The target is an NADPH-dependent FMN reductase.

Target sequence: MEILMITGSPHRDGTSNVLACEFIRGAEEAGHRVYRFDSAFEDVSPCRGCDSCRHHGGKCIYSDSMDKIYDKIILSDMIVFVSPLYYFGLSAQIKTVIDRFYSINYEIMESTKKSALLATAADGNDWTMSALELNYDNIVRYLGFEDCGKILATFCYLKPDILNSNYPNEAYELGKSL

Starting minibinder: GKTILQLAKESLKEMDVEVDEEFLAELEAASAEAEAELEAELAGKDLSDKTINIKKNARMRKIRHALLTKRGLMPPHV

A model of the two together, with the target as the first chain:
Amino acid sequence: MEILMITGSPHRDGTSNVLACEFIRGAEEAGHRVYRFDSAFEDVSPCRGCDSCRHHGGKCIYSDSMDKIYDKIILSDMIVFVSPLYYFGLSAQIKTVIDRFYSINYEIMESTKKSALLATAADGNDWTMSALELNYDNIVRYLGFEDCGKILATFCYLKPDILNSNYPNEAYELGKSL
Amino acid sequence: GKTILQLAKESLKEMDVEVDEEFLAELEAASAEAEAELEAELAGKDLSDKTINIKKNARMRKIRHALLTKRGLMPPHV
């Protein structure tokens, strides 16, 4: 499969990056190709709700780093979302990329893609991940994606916390199982 | 391998969190209880050192989080 991974962390070497790297390792061992787009280190402006894309051939009139991935969003077999939990949701950086799906929304909906969520949080209450999980589930439902799994890593404040958990192995096995 | 208490103390040092005698007493009690519970769970099982360490760290992370939260010392990220 051709897999697009979109990451949201502003930290190159943080806890969610551990999951990203292990997923990629597993997926590549299974013969898949992963293109990684680190949204926090790209130039992506939020959707302005202007609807100009409807009169611009289905493309946003603002030229930025989204130009690197429009074709990958449409043509990939799978999209993997990787984010730390920031205020009970996706990071602003990855959410900005998701909002920009608007210009190609119908192409995405017709593509019948697979998806996955890899998320990390310092907290671990029963409700800690619930809003993020529901938001992802609703995006998946709306776009017609097939969810292949979620890794919801709790109590991972320090990088050693996630390294000394089973979450990296779970991410590896998810990637390898595809 | 390291005990749950040893793992907790190392992680608190890495977080650069200062703790008082009451915190340490609660940490010792919670860690000892978790250590005993884990020892009973593992009785008669032949698990790798890596698997045992993962289970100890999982318990340590919960204990550390609970005590830091109780004292208002947990960082603002959730």
């Amino acid at each position: 499969m051709e897999i697009l991974m979109i990451t949201g962390s502003p930290h190159r070497d943080g806890t969610s990056n551990v999951l990203a790297c292990e997923f990629i390792r597993g997926a590549e061992e299974a013969g898949h190709r992963v293109y990684r787009f680190d949204s926090a280190f790209e130039d992506v402006s939020p959707c302005r709700g202007c609807d100009s894309c409807r009169h611009h051939g289905g493309k946003c009139i603002y030229s930025d780093s989204m130009d690197k991935i429009y074709d990958k969003i449409i043509l990939s077999d799978m999209i993997v979302f990787v984010s730390p939990l920031y205020y009970f949701g996706l990071s602003a950086q990855i959410k900005t990329v998701i909002d920009r799906f608007y210009s190609i929304n119908y192409e995405i909906m017709e593509s019948t893609k697979k998806s996955a969520l890899l998320a990390t949080a310092a907290d671990g209450n029963d409700w800690t991940m619930s809003a993020l999980e529901l938001n992802y589930d609703n995006i998946v439902r709306y776009l017609g994606f097939e969810d292949c799994g979620k890794i919801l890593a709790t109590f991972c404040y320090l990088k050693p916390d996630i390294l000394n958990s089973n979450y990296p192995n779970e991410a590896y096995e998810l990637g390898k199982s595809l | 391998g390291k005990t749950i208490l040893q793992l907790a103390k190392e992680s608190l040092k890495e977080m650069d969190v200062e703790v008082d005698e009451e915190f340490l007493a609660e940490l010792e009690a919670a860690s000892a209880e978790a250590e005993a519970e884990l020892e009973a769970e593992l009785a008669g099982k032949d698990l790798s050192d890596k698997t045992i360490n993962i289970k100890k760290n999982a318990r340590m992370r919960k204990i550390r989080h609970a005590l830091l939260t109780k004292r208002g010392l947990m960082p603002p990220h959730v």

All structures and outcomes here are computed predictions, and none has been measured in an experiment.

What happens when the binder takes S11→I and R61→M? S11, in helix 1, only grazes target L158, while R61, in helix 3, lies against target F155 and D161 and hydrogen-bonds to the F155 backbone. The mutant scores far below the starting design, with no reliable binding pose. Methionine cannot donate arginine's hydrogen bond, a plausible cause, though either change could be responsible.

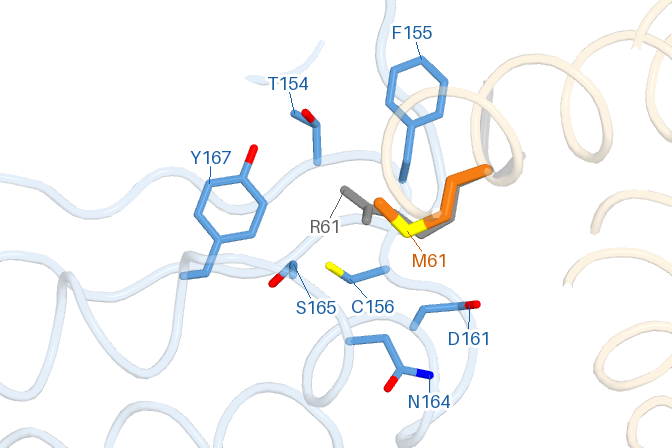
R61→M near target F155 and D161, with the old side chain gray, the new one orange and target residues blue. Only one of the repeated predictions is pictured each time, with dashes for its possible hydrogen bonds; the text follows the consensus of the predictions, so the two can differ.

How does the starting design fare with I54→V and M60→V? Both sit in helix 3, where I54 rests on target S165 and N166 and M60 brushes D161. The result is a large predicted loss, and the binder cannot be placed with confidence. Valine is shorter than either residue and a poor helix former, so both packing and the helix may suffer.

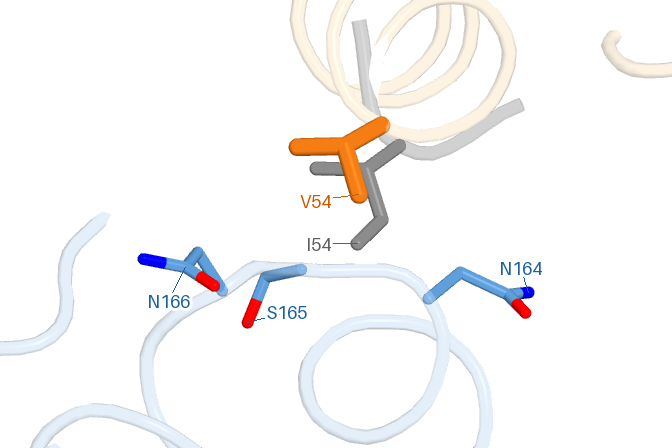
I54→V beside target N164, S165 and N166.

What about I54→M, H65→W and P75→S together? Besides I54's contacts, these involve H65 in helix 3, which hydrogen-bonds to target D123 and touches F155, and P75 in the tail loop, which rests on target Y157. The mutant scores below the starting design. M54 and W65 keep the old contacts, W65 adds target N125, and the tail picks up Y86 and Y87. However, binder S75 and M74 both let go of Y157, which may outweigh those additions.

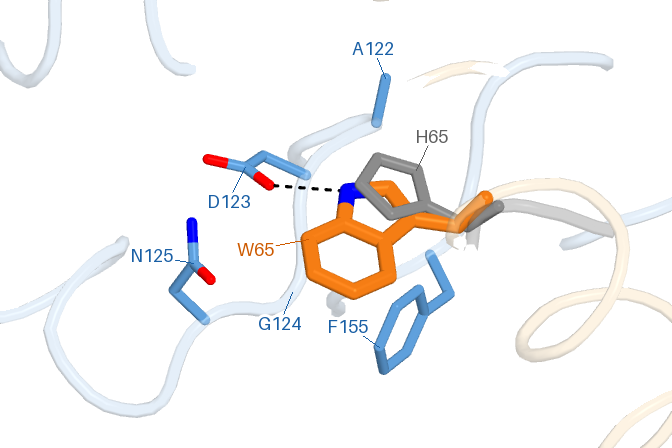
H65→W among target D123, N125 and F155.

What follows from R61→I with M74→L? R61 bonds to the target's F155 backbone, and M74, in the tail, leans on target Y157. The pair is predicted to destabilize the complex, and no dependable pose emerges. Leucine is a mild substitute for methionine, so suspicion falls mainly on isoleucine, which lacks arginine's reach and charge.

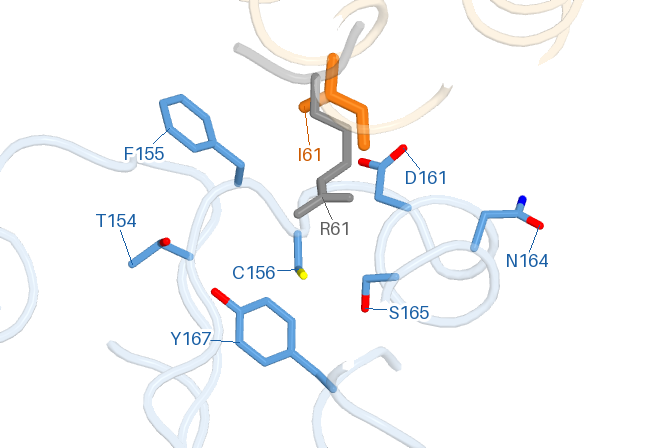
R61→I near target F155 and D161.

How do I54→R and V78→Y compare with the starting design? I54 covers target S165 and N166, and V78, the binder's terminal residue, touches target F88. This is a predicted loss. R54 keeps both contacts and adds a hydrogen bond to N166, while Y78 moves to target Y86. The contacts do not explain the drop, but an added hydrogen bond is evidently no guarantee of improvement.

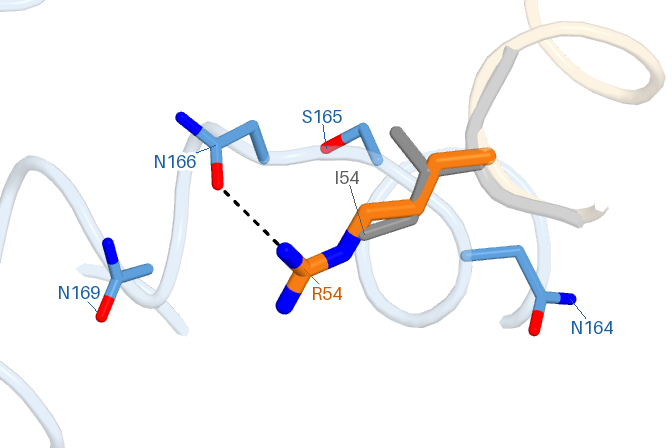
I54→R beside target S165 and N166.

What do I54→G and P75→A do? The old side chains meet the target at S165 and N166, and at Y157, respectively. The mutant scores far below the starting design, and its placement is uncertain. Glycine removes a side chain and loosens helices, while alanine lacks proline's rigid ring, so two separate contact patches may weaken at once.

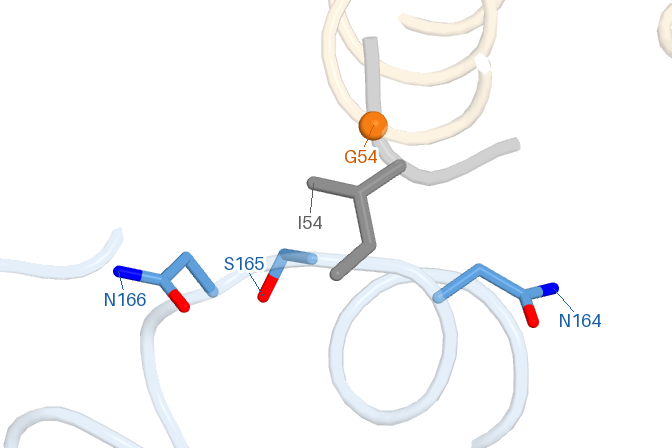
I54→G beside target S165 and N166.

Where does combining S11→V, I54→K and R61→Y lead? S11 skims target L158, I54 sits on S165 and N166, and R61 engages F155 and D161. The predicted loss is large, with no convincing pose. Tyrosine offers no positive charge beside acidic D161, which may matter, but the three changes cannot be separated.

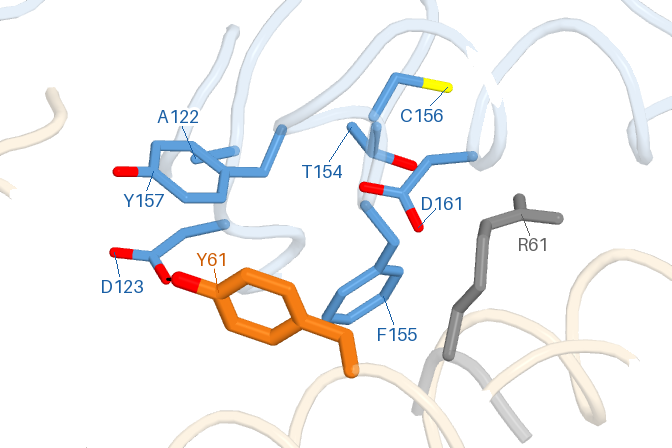
R61→Y near target T154, F155 and D161.

What is the effect of M15→R with P75→A? M15, in helix 1, lies across target Y157 and L158, and P75 also touches Y157. The changes are predicted to destabilize the complex greatly, leaving no trustworthy pose. Putting a charge on this hydrophobic patch while removing the proline ring probably leaves it poorly covered.

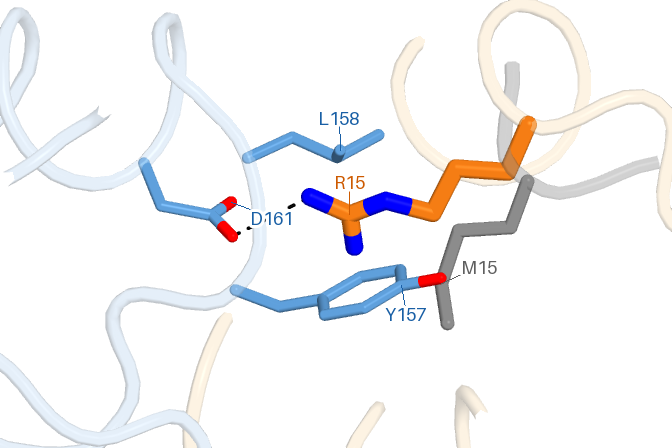
M15→R by target Y157, L158 and D161.

How does the binder respond to N57→W and H65→N? In helix 3, N57 touches only target N164, while H65 bonds to D123 and rests on F155. The mutant scores above the starting design and becomes the running best. W57 spreads over target P160, D161 and N164. N65 stays on F155 and bonds to the A122 backbone instead, and binder N53 gains a hydrogen bond to N164. The broad tryptophan ring plausibly buries more surface, although either change may contribute.

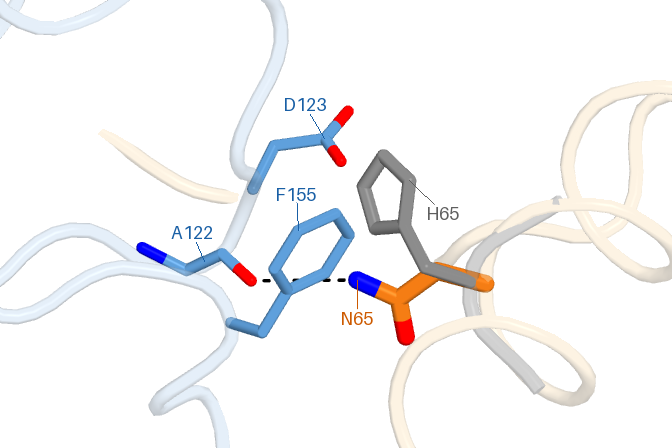
H65→N with target A122, D123 and F155.

What if the running best takes R61→W and V78→R? R61 holds target F155 and D161, and V78 now lies against target Y86 and Y87. A large predicted loss follows, and no pose is reliable. Tryptophan's bulk is probably no substitute for arginine's flexible, charged tip, and R78 may also suit the aromatic patch poorly.

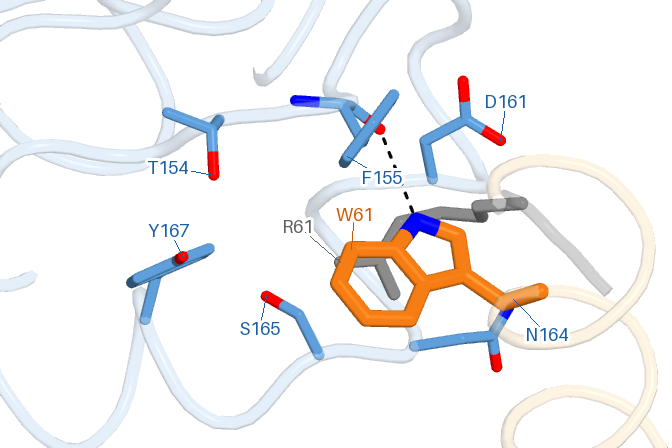
R61→W near target F155 and D161.

How do D16→G, N65→S and H77→M play out? D16 is a loop residue without a stable target contact, N65 meets target F155 and the A122 backbone, and H77, in the tail, touches A122 and Y157. This is a predicted gain, and all three changes carry forward. G16 stays clear of the target, S65 bonds to D123 while keeping F155, and M77 settles on Y86 and Y87. Binder R61 adds a bond to the target's T154 backbone and M74 meets A122 and D123, though binder E14 leaves P160 and V78 leaves Y86. Methionine may suit the two tyrosines, but no change is tested alone.

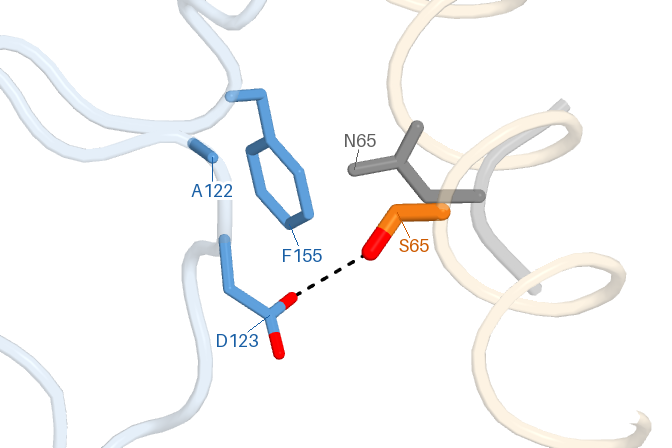
N65→S with target A122, D123 and F155.

What comes of A43→E and S48→D? Both are binder loop positions with no persistent target contact. The pair is predicted to stabilize the complex and gives the new running best. Neither new side chain engages the target, so contacts do not explain the gain. The added negative charge might act through the binder's own fold.

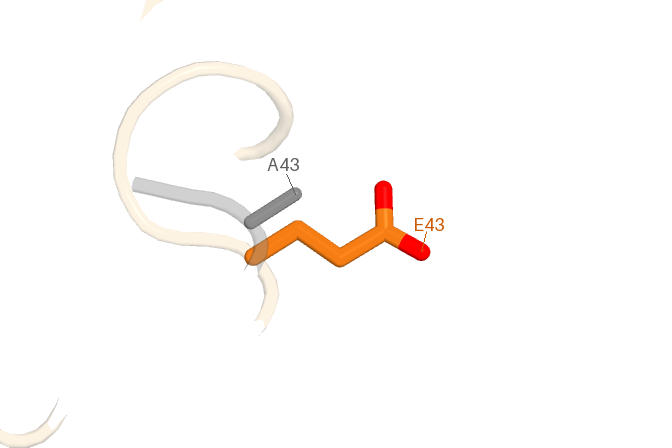
A43→E, with no target residue close enough to be drawn.

How does the tail take M74→Y and M77→N? M74 rests on target A122 and D123, and M77 on Y86 and Y87. The mutant scores far below the running best. Y74 bonds to the A122 backbone and touches Y157, but N77 only skims target L85 through F88. Binder P76 loses its packing and backbone hydrogen bond with Y87, and V78 leaves A122. The tail appears to peel away, perhaps because short, polar asparagine cannot cover the tyrosines.

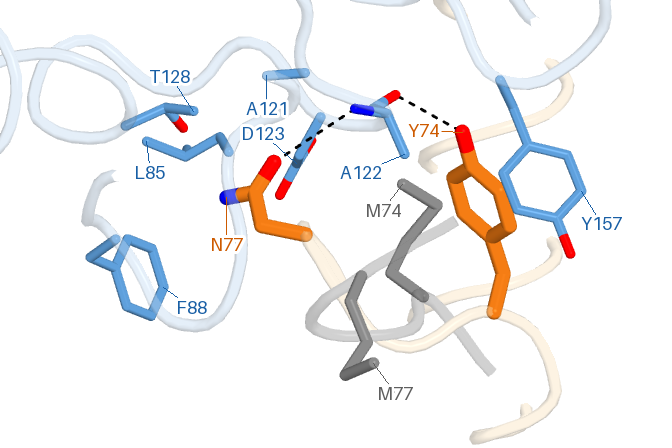
M74→Y and M77→N among target L85, F88, A122, D123 and Y157.

What happens with R61→H and R64→N? R61 bonds to the target backbone at T154 and F155, and R64, a helical turn away, forms a salt bridge with target D161. The predicted loss is large, and the pose becomes uncertain. Both replacements are shorter and largely uncharged, so D161 probably loses its positive partners.

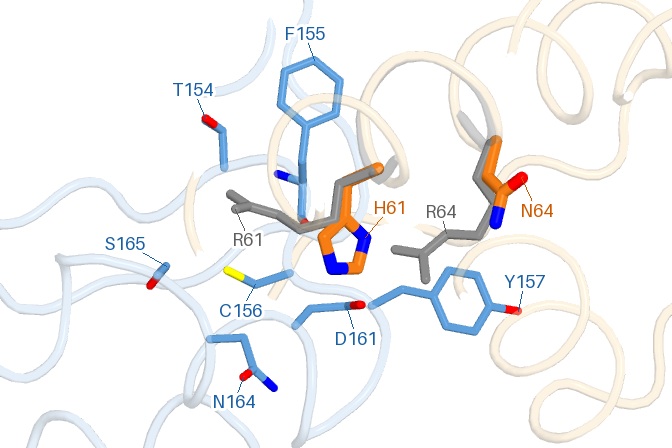
R61→H and R64→N near target T154, F155 and D161, with the mutant laid onto the earlier design's pose.

What about M60→Q with R61→Q? M60 has only slight contact with target D161, whereas R61 packs there and makes its backbone bonds. The mutant falls far below the running best, without a credible pose. Glutamine can donate hydrogen bonds, so polarity alone seems insufficient. All the replacements tried at 61 lose the pose, which suggests a need for arginine's length and charge, although each comes with other changes.

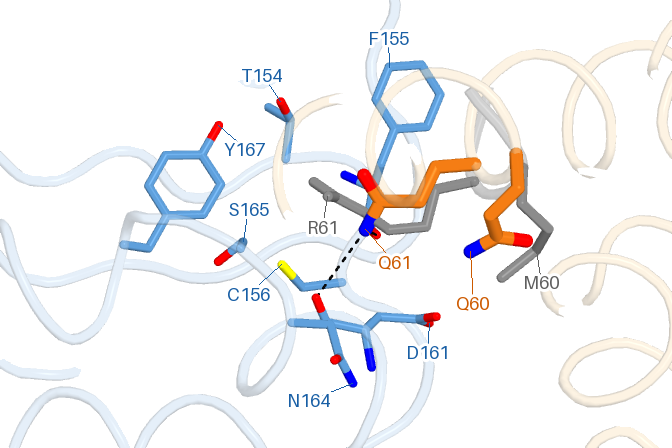
M60→Q and R61→Q near target T154, F155 and D161.

How do L24→D and R64→K fare? L24, in helix 2, has no regular target contact, and R64 pairs with target D161. They are predicted to destabilize the complex. K64 keeps the salt bridge and D24 stays off the target, so the contacts give no explanation. Aspartate may disturb helix 2, or lysine may pair less well than arginine.

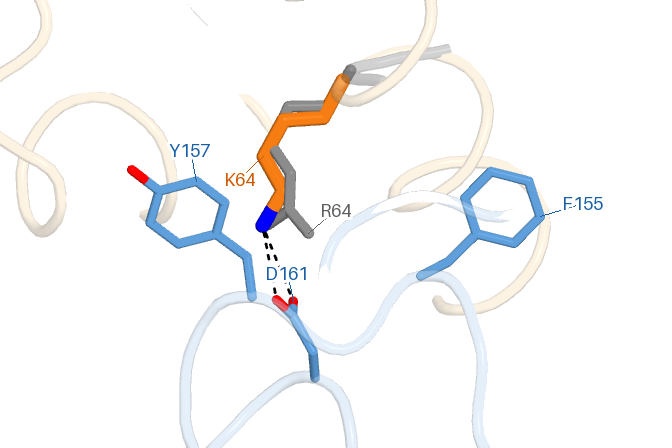
R64→K near target F155, Y157 and D161.

What results from I54→N and W57→Y? I54 now rests on target S165, and W57 spans P160, D161 and N164. The mutant scores below the running best. N54 touches N164 and S165, while Y57 keeps P160 and N164 but loses D161. The smaller ring probably covers less of this patch, and the loss of isoleucine may add to the cost.

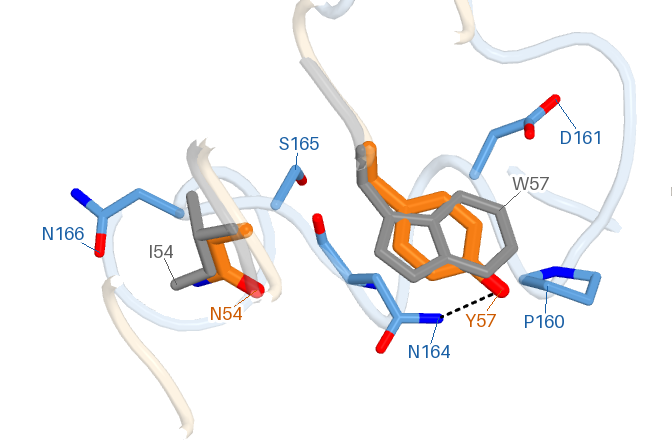
I54→N and W57→Y by target P160, D161, N164 and S165.

The best design overall carries D16→G, A43→E, S48→D, N57→W, H65→S and H77→M. It scores far above the start, and its interface is predicted with confidence.

Best design: GKTILQLAKESLKEMGVEVDEEFLAELEAASAEAEAELEAELEGKDLDDKTINIKKWARMRKIRSALLTKRGLMPPMV

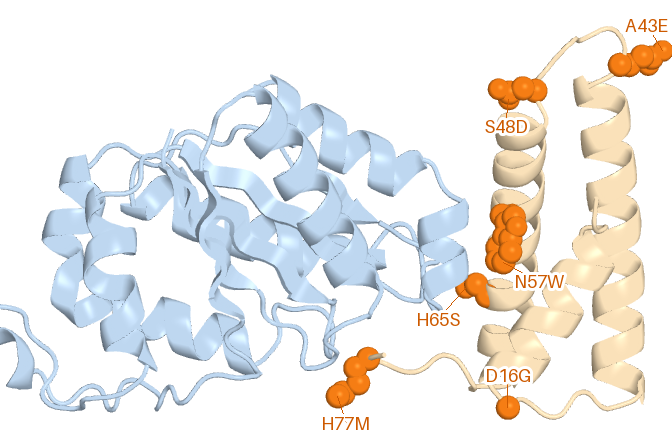
The whole complex, with the target pale blue, the binder pale orange and side chains that differ from the start as orange spheres.

For this target, the predictions favor a binder whose helix 3 offers arginine at 61 for the target's T154 and F155 backbone, and arginine at 64 for D161. They also favor a broad aromatic at 57 over target P160, D161 and N164, isoleucine at 54 against S165, and a small hydrogen-bonding residue at 65 near D123. Nonpolar side chains suit the other patches, with binder M15 on target Y157 and L158, and the tail from M74 to V78 across A122, Y157, Y86 and Y87.

The predictions argue against replacing binder R61, I54 or P75, putting a charge at 15, or placing a short polar residue at 77. Because every mutant combines changes, these preferences are inferences, and the most consistent is to keep R61.